Designing a minibinder against phosphoserine phosphatase

The target is a phosphoserine phosphatase from Actinomycetota, or possibly one domain of it. Its sequence is: MPRLLVVLDVDSTLIGEEVVDLLADAAGVGDEVASITAAAMRGELDFAGSLTRRVALLEGLPEQVLDEVRGRITVTDGVPELVAAVHAGGGAIGAVSGGFRQVLDPLAAELGLDRRHANDLEVVDGRLTGRVLGRIVDAEVKRERLLAWAAELGATRTVAVGDGANDLLMMSAAGLSVGFDAKPAVRAVADVCLPGRSLRPLLRLL

The site is a mostly helical surface with small and nonpolar side chains, bordered by loops and charged residues. The binder has 68 residues in four helices and starts as: MSNEEEIEEQIEEDAKDPEYRKEVEEMMESGELEGYFKEYGEKIGRLVEAYYKKAYNYVKRLREREGR

Predicted starting complex, target first:
């Protein structure tokens, strides 16, 4: 059997929430985040610029806020079944995110994911600095991760699942691309879009 | 194959939502499609452009029927 690799986007795909929005709510800066989101929608900021500005608003928050955010995360219906089905077939499953490893890493361990990659929030002396460490996870990074994981695992079948524009390059590189609660740009590119907000239908495509 | 027919059906269902119609109009009227070509390349840009052209034509027909 060819080895399968399934790669999921995280925010609004693996989980029901947008992590940066939960952090902004905890920080009391929702209005400022909404303003940045609006500027990005008008084309005044690219994705990386938007993320950088939103994270800057989190400067000074105690790192314990990440525990609160993790407690508010809901796992998308069908994820445990998907992980089990992929593993039962000898495959691997990973998650790649424009969100943050501080939220993703514990979740990935709990769910039994084989690979994970996300942005790294800088923490110094127990507080968020308002910075992201290293290269921002954009569409190119997501594509690079899918391809690198496929090579590392010897995967000959790749499936990419996502909802937004920053998943487009990863989807184009995968053998099968799946839109989940997908934005219009993803609908235009994906091989198939799942109905509703459950990942259970994906099991039939594996 | 079935993607074109499925896309048209999805557009019709999605266009029931006023926010979707607003997004489609803004994408086509503002020139934001150029960003997809620039950021994601010609192949993806053309696919996204084709989608929004179909969606825009449908939304315009709805607006004309509704007197908007």
């Amino acid at each position: 059997m060819p080895r399968l690799l399934v790669v999921l986007d995280v925010d609004s795909t693996l989980i029901g929430e947008e992590v940066v929005d939960l952090l902004a709510d905890a920080a009391g800066v929702g209005d400022e985040v909404a303003s940045i989101t609006a500027a990005a929608m008008r084309g005044e900021l690219d994705f990386a610029g938007s993320l950088t500005r939103r994270v800057a608003l989190l400067e000074g928050l105690p790192e314990q806020v990440l525990d609160e955010v993790r407690g508010r995360i809901t796992v998308t219906d069908g994820v445990p079944e998907l992980v089990a089905a992929v593993h039962a077939g000898g495959g691997a499953i990973g998650a790649v995110s424009g969100g943050f490893r501080q939220v993703l890493d514990p979740l990935a361990a709990e769910l039994g994911l084989d690979r994970r990659h996300a942005n790294d929030l800088e923490v110094v002396d127990g507080r968020l600095t308002g910075r992201v460490l290293g290269r921002i996870v954009d569409a190119e990074v997501k594509r690079e991760r899918l391809l690198a994981w496929a090579a590392e695992l010897g995967a000959t079948r790749t499936v990419a699942v996502g909802d937004g524009a920053n998943d487009l390059l990863m989807m184009s590189a995968a053998g099968l691309s799946v839109g989940f609660d997908a934005k219009p740009a993803v609908r235009a590119v994906a091989d198939v879009c799942l109905p509703g907000r459950s990942l259970r239908p994906l099991l039939r495509l594996l | 194959m079935s993607n074109e027919e499925e896309i048209e059906e999805q557009i019709e269902e999605d266009a029931k939502d006023p926010e979707y119609r607003k997004e489609v109009e803004e994408m086509m009227e503002s020139g934001e499609l150029e960003g997809y070509f620039k950021e994601y390349g010609e192949k993806i840009g053309r696919l996204v452009e084709a989608y929004y052209k179909k969606a825009y034509n449908y939304v315009k027909r709805l607006r004309e029927r509704e007197g908007r």

All structures and binding outcomes here come from a model, and none is measured. Each candidate is made from the parent, meaning the best design so far, and compared with it.

At the start, the binder's Tyr20, Tyr51 and Tyr52 gather around the target's Pro184. The binder's Tyr36 and Val48 rest on target Ala185, and its Tyr40 and Ile44 cover target Leu168 and Leu169. Binder Asp14 forms a salt bridge with target Arg187.

What does Asp14His/Val48Glu do to the starting design? Predicted affinity is lower, and the parent stays. His14, in helix 1, removes the charge that pairs with target Arg187, while Glu48, in helix 4, puts a carboxylate where valine meets the methyl group of target Ala185. Either could be costly, but the candidate cannot be placed reliably on the target, so both explanations are inferences.

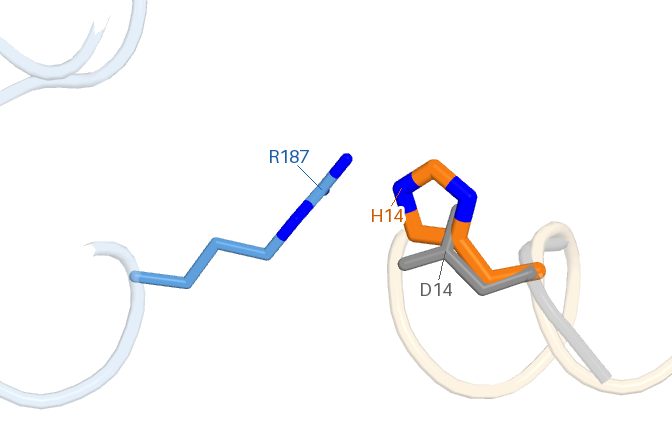
Asp14His is overlaid on the parent's pose near target Arg187, with the old side chain gray, the new one orange and target residues blue. Throughout, dashed lines are the polar contacts of just the one model drawn; the discussion ignores those that don't recur across predictions.

How does Asn3Glu/Asp14Ala fare? It comes out ahead in the prediction and becomes the parent. Binder position 3 has no lasting contact with the target in either form. Ala14 gives up the salt bridge and only grazes target Arg187, but binder Tyr51 now lies against that arginine. A smaller residue at 14 may let the arginine settle against the ring, although the two replacements are not tested separately.

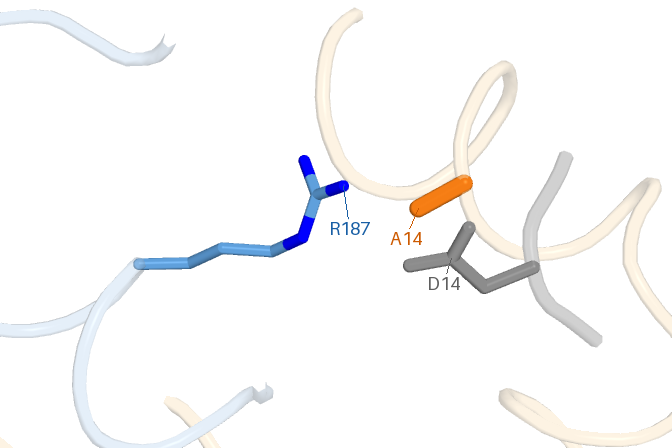
Asp14Ala is shown beside target Arg187.

What follows from Glu23Leu/Tyr40Arg/Tyr51Phe? The candidate is predicted to bind far worse and is dropped. In the parent, Glu23 touches target Pro184, and Tyr51 spans target Pro184, Arg187 and Ala188. Binder Tyr40 hydrogen-bonds to the backbone of target Ala165 and covers Leu168 and Leu169. A charged arginine seems poorly suited to that greasy patch, but with three replacements and no dependable pose, the blame cannot be assigned.

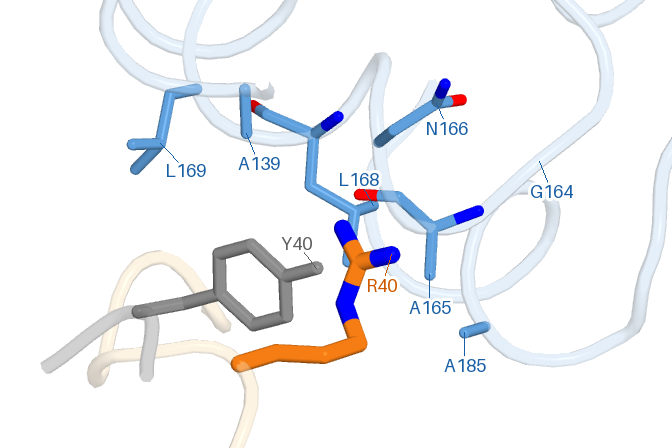
Tyr40Arg is overlaid on the parent's pose among target residues including Ala165, Leu168 and Leu169.

Where does Met27Glu/Glu32Met leave the design? Predicted affinity is higher, and both replacements are kept. Binder position 27, in helix 2, makes no steady contact before or after. In helix 3, Glu32 leans on target Arg42, and Met32 extends that contact to Gly43, where a flexible nonpolar chain could lie close to the backbone. Elsewhere, binder Gln10, Val24 and Tyr52 gain contacts with target Arg187, Pro184 and Ala185 respectively, so the benefit may involve a small shift of the whole binder.

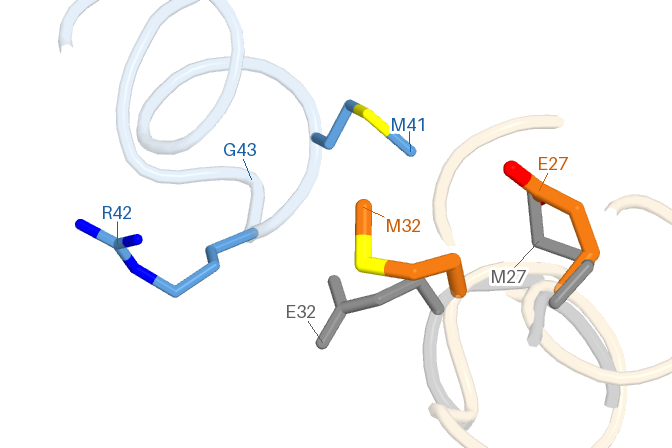
Glu32Met and Met27Glu are shown with target Met41, Arg42 and Gly43.

What is the effect of Ala14Asp/Ile44Arg/Val48Phe? The predicted effect is strongly negative, so the parent stands. Its Ile44 and Val48 make nonpolar contacts with target Leu168 and Ala185. Arginine brings charge to the first spot and phenylalanine brings bulk to the second, while Asp14 undoes part of an earlier gain. No trustworthy pose emerges to show which matters most.

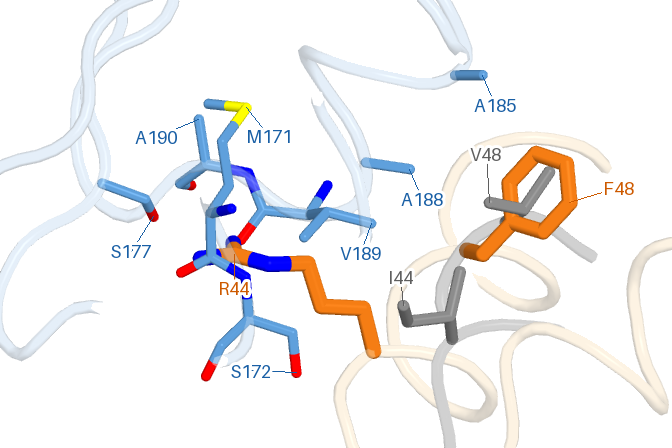
Ile44Arg and Val48Phe are overlaid on the parent's pose near target Ser172, Ala185, Ala188 and Val189.

How does Glu23Trp/Met32Glu compare with the parent? It comes out far behind in the prediction and is set aside. Trp23, in helix 2, keeps the contacts with target Lys183 and Pro184 and also reaches Met41, while Glu32 loses target Gly43. The large ring may disturb the fit, or the methionine may be missed. Reaching an extra target residue does not guarantee a better prediction.

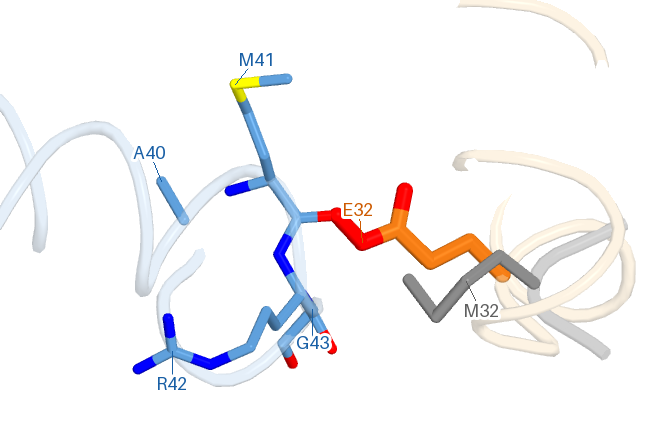
Met32Glu is shown with target Ala40, Met41, Arg42 and Gly43.

What happens with Gln10Met/Tyr51Glu? The pair is predicted to be very harmful, and neither replacement is kept. In the parent, both positions touch target Arg187, and Tyr51 also covers Pro184 and Ala188. Glutamate could in principle pair with the arginine, but it lacks a broad face for the proline and alanine. Loss of the ring is a plausible cause, though the candidate's placement is uncertain and Met10 may contribute.

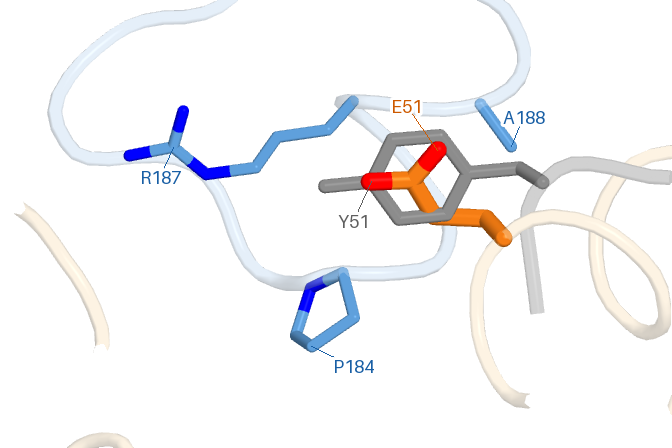
Tyr51Glu is shown with target Pro184, Arg187 and Ala188.

Which way does Glu19Lys/Gly35His move the prediction? This candidate is predicted to bind better and takes over as parent. Binder position 19 has no stable contact either way. At position 35, in helix 3, histidine supplies a side chain where glycine has none and settles on target Gly43, while binder Met32 lets go of target Arg42. Covering the loop glycine is the visible explanation, but the charge reversal at 19 could also play a part.

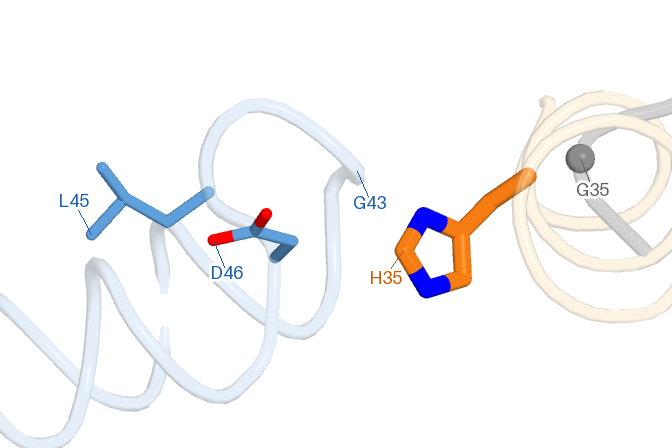
Gly35His is shown with target Gly43, Leu45 and Asp46.

What comes of Tyr20Phe/Glu39Lys/Tyr52Phe? Predicted affinity is about the same, and the parent is retained. Phe20 still meets target Pro184 and Arg187. Phe52 still meets target Pro184 and Ala185, though it loses the hydrogen bond to the Ala185 backbone. Binder residue 39 only brushes target Asp46 with either charge. Unless opposing effects cancel, the rings at 20 and 52 matter more than their hydroxyls.

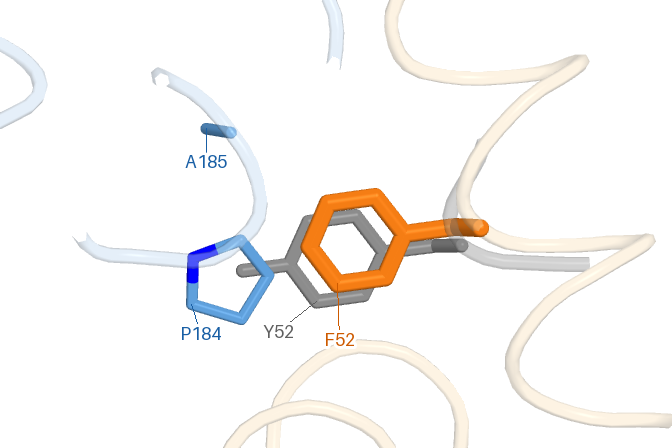
Tyr52Phe is shown with target Pro184 and Ala185.

How does the design respond to Gln10Asn/Glu23Gln/Val48Ile? The predicted effect is positive, and all three replacements carry forward. Gln10 only skims target Arg187 and Cys193, whereas the shorter Asn10 lies against Arg187 and hydrogen-bonds with it, including through backbone. Ile48, one carbon larger than valine, reaches beyond target Ala185 to Ala188 and Val189. Gln23 stays on target Lys183 and Pro184. Meanwhile binder His35 gains target Asp46, and binder Tyr36 loses target Leu168. The new hydrogen bonding and fuller nonpolar packing are both plausible contributors.

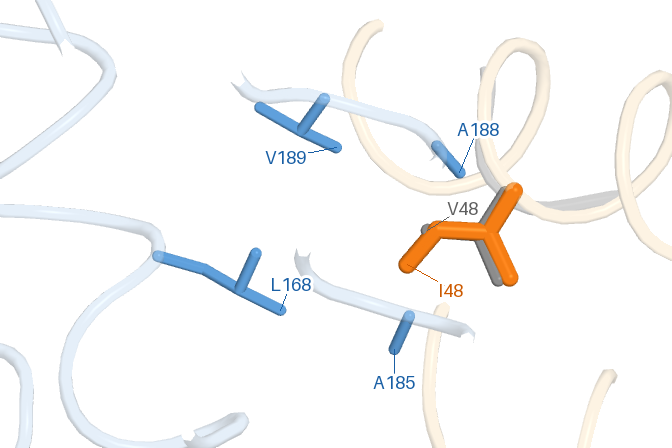
Val48Ile is shown with target Leu168, Ala185, Ala188 and Val189.

What does Tyr36Val/Glu39Arg change? The candidate is predicted to bind worse, so the parent remains. Val36 no longer reaches target Ala185. Arg39 removes a negative charge close to target Asp46, yet makes only glancing contact with Phe47. Nearby, binder His35, Tyr40 and Ile44 lose packing against target Asp46, Ala165 and Leu168 respectively, with Ile44 meeting Ser172 instead. This loosening seems to outweigh any relief of repulsion.

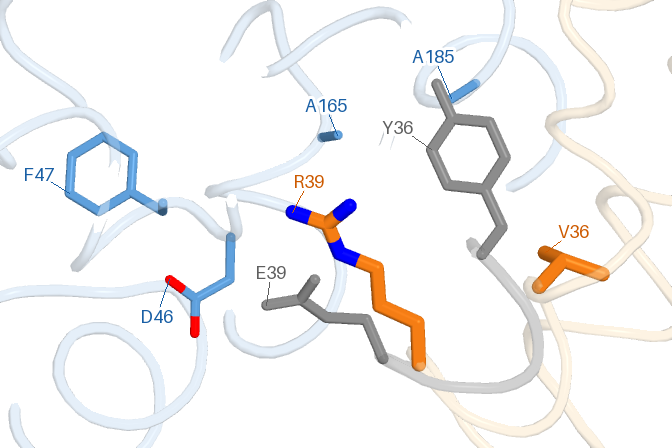
Glu39Arg and Tyr36Val are shown with target Asp46, Phe47, Ala165 and Ala185.

Where does Asn10Gln/Ala14Trp/Met32Ser land? Predicted affinity is much lower, and the candidate is discarded. Gln10 loses the hydrogen bonds to target Arg187, and Ser32 loses target Gly43. Trp14 lies against target Arg187 and Cys193, but binder Tyr51 comes off that arginine and binder His35 comes off target Asp46. The tryptophan may be crowding out more useful partners of Arg187.

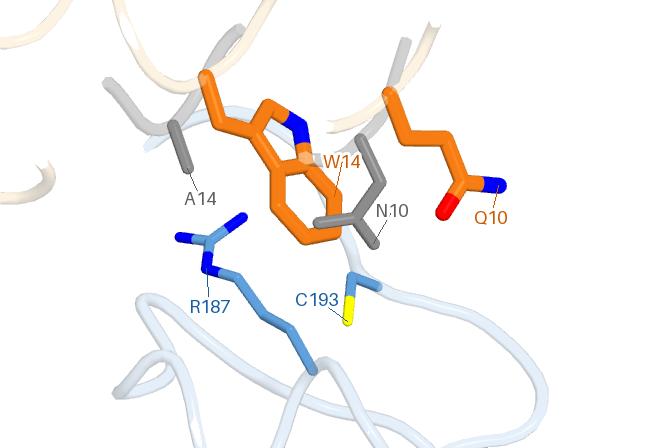
Ala14Trp and Asn10Gln are shown with target Arg187 and Cys193.

What about Ala14Ile/Glu39Lys? It falls far behind the parent in the prediction and is not kept. Lysine should ease the repulsion between binder Glu39 and target Asp46, and it appears in an earlier combination that is predicted to be harmless. Suspicion therefore falls on the branched Ile14, which may not fit where alanine now rests against target Arg187. There is no reliable pose to confirm this.

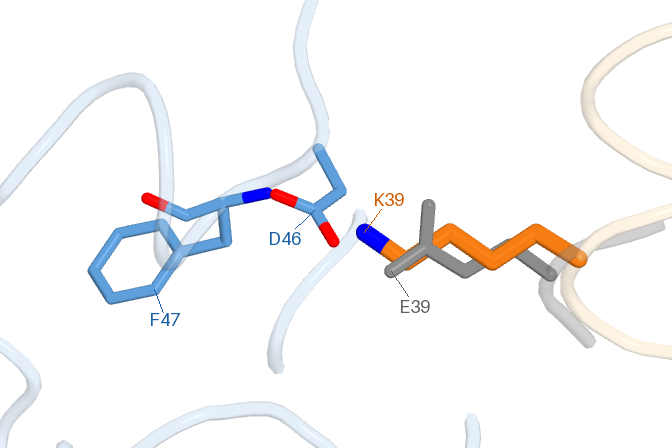
Glu39Lys is overlaid on the parent's pose near target Asp46 and Phe47.

How does Val24Phe/Tyr51Ser turn out? It is predicted to be very harmful, leaving the parent in place. Ser51 keeps target Ala188 but loses Pro184 and Arg187, and Phe24, despite its size, makes less contact with Pro184 than valine does. Binder Lys19 gains a salt bridge to target Asp181 and binder Ser30 a hydrogen bond to the backbone of target Met41, while binder His35 leaves target Asp46. The new polar contacts apparently cannot replace the packing around the proline.

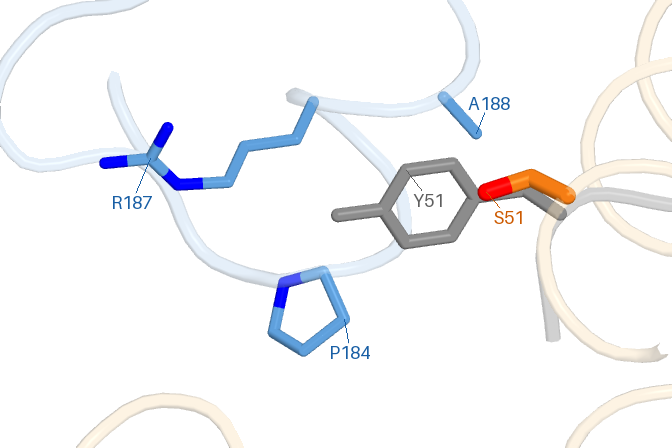
Tyr51Ser is shown with target Pro184, Arg187 and Ala188.

What results from Asn10Gln/Tyr20Leu? The candidate is predicted to bind much worse, and the parent is unchanged. Gln10 again forfeits the hydrogen bonds to target Arg187. Leu20 still touches target Pro184 and Arg187, but binder Ala14 loses the arginine, binder Tyr51 the proline and binder His35 target Asp46. Both candidates that restore Gln10 do poorly, suggesting that amide length matters, though neither isolates it and the missing ring at 20 may also count.

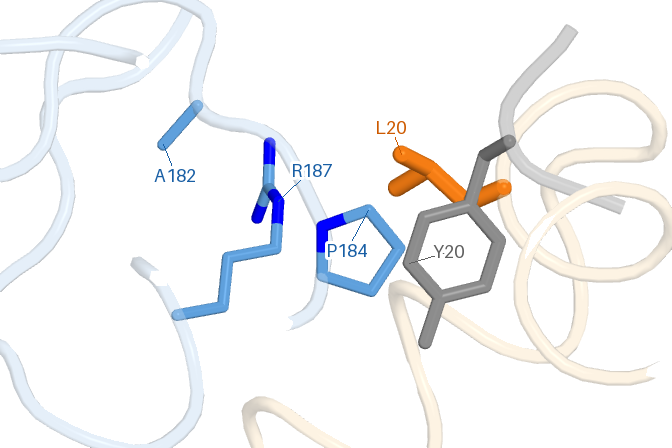
Tyr20Leu is shown with target Ala182, Pro184 and Arg187.

The best design overall is the one produced by Gln10Asn/Glu23Gln/Val48Ile, which also inherits Asn3Glu/Asp14Ala, Met27Glu/Glu32Met and Glu19Lys/Gly35His. Its predicted affinity is far higher than that of the starting design, and its interface is modelled with confidence. Its sequence is: MSEEEEIEENIEEAAKDPKYRKQVEEEMESGMLEHYFKEYGEKIGRLIEAYYKKAYNYVKRLREREGR

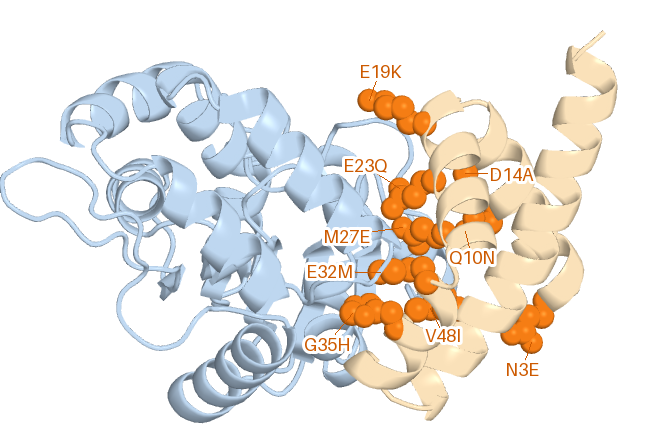
The final complex shows the target in pale blue and the binder in pale orange, with side chains that differ from the start as orange spheres.

The predictions favor a binder that surrounds target Pro184 with aromatic rings at positions 20, 51 and 52, supported by Gln23 and a compact Val24. The hydroxyls at 20 and 52 appear dispensable. Around target Arg187, they favor a hydrogen-bonding asparagine at binder position 10 and a small alanine at 14, with no need for the original salt bridge.

On the nonpolar surface from target Leu168 and Leu169 across to Ala185 and Val189, the favored binder has tyrosines at 36 and 40 and isoleucines at 44 and 48. Its Met32 and His35 cover the loop at target Gly43. Because replacements come in groups, each preference is an inference, but together the predictions advise against charge at binder positions 40, 44 and 48, bulk at 14, large rings at 23, 24 and 48, and giving up the rings at 20, 36 and 51.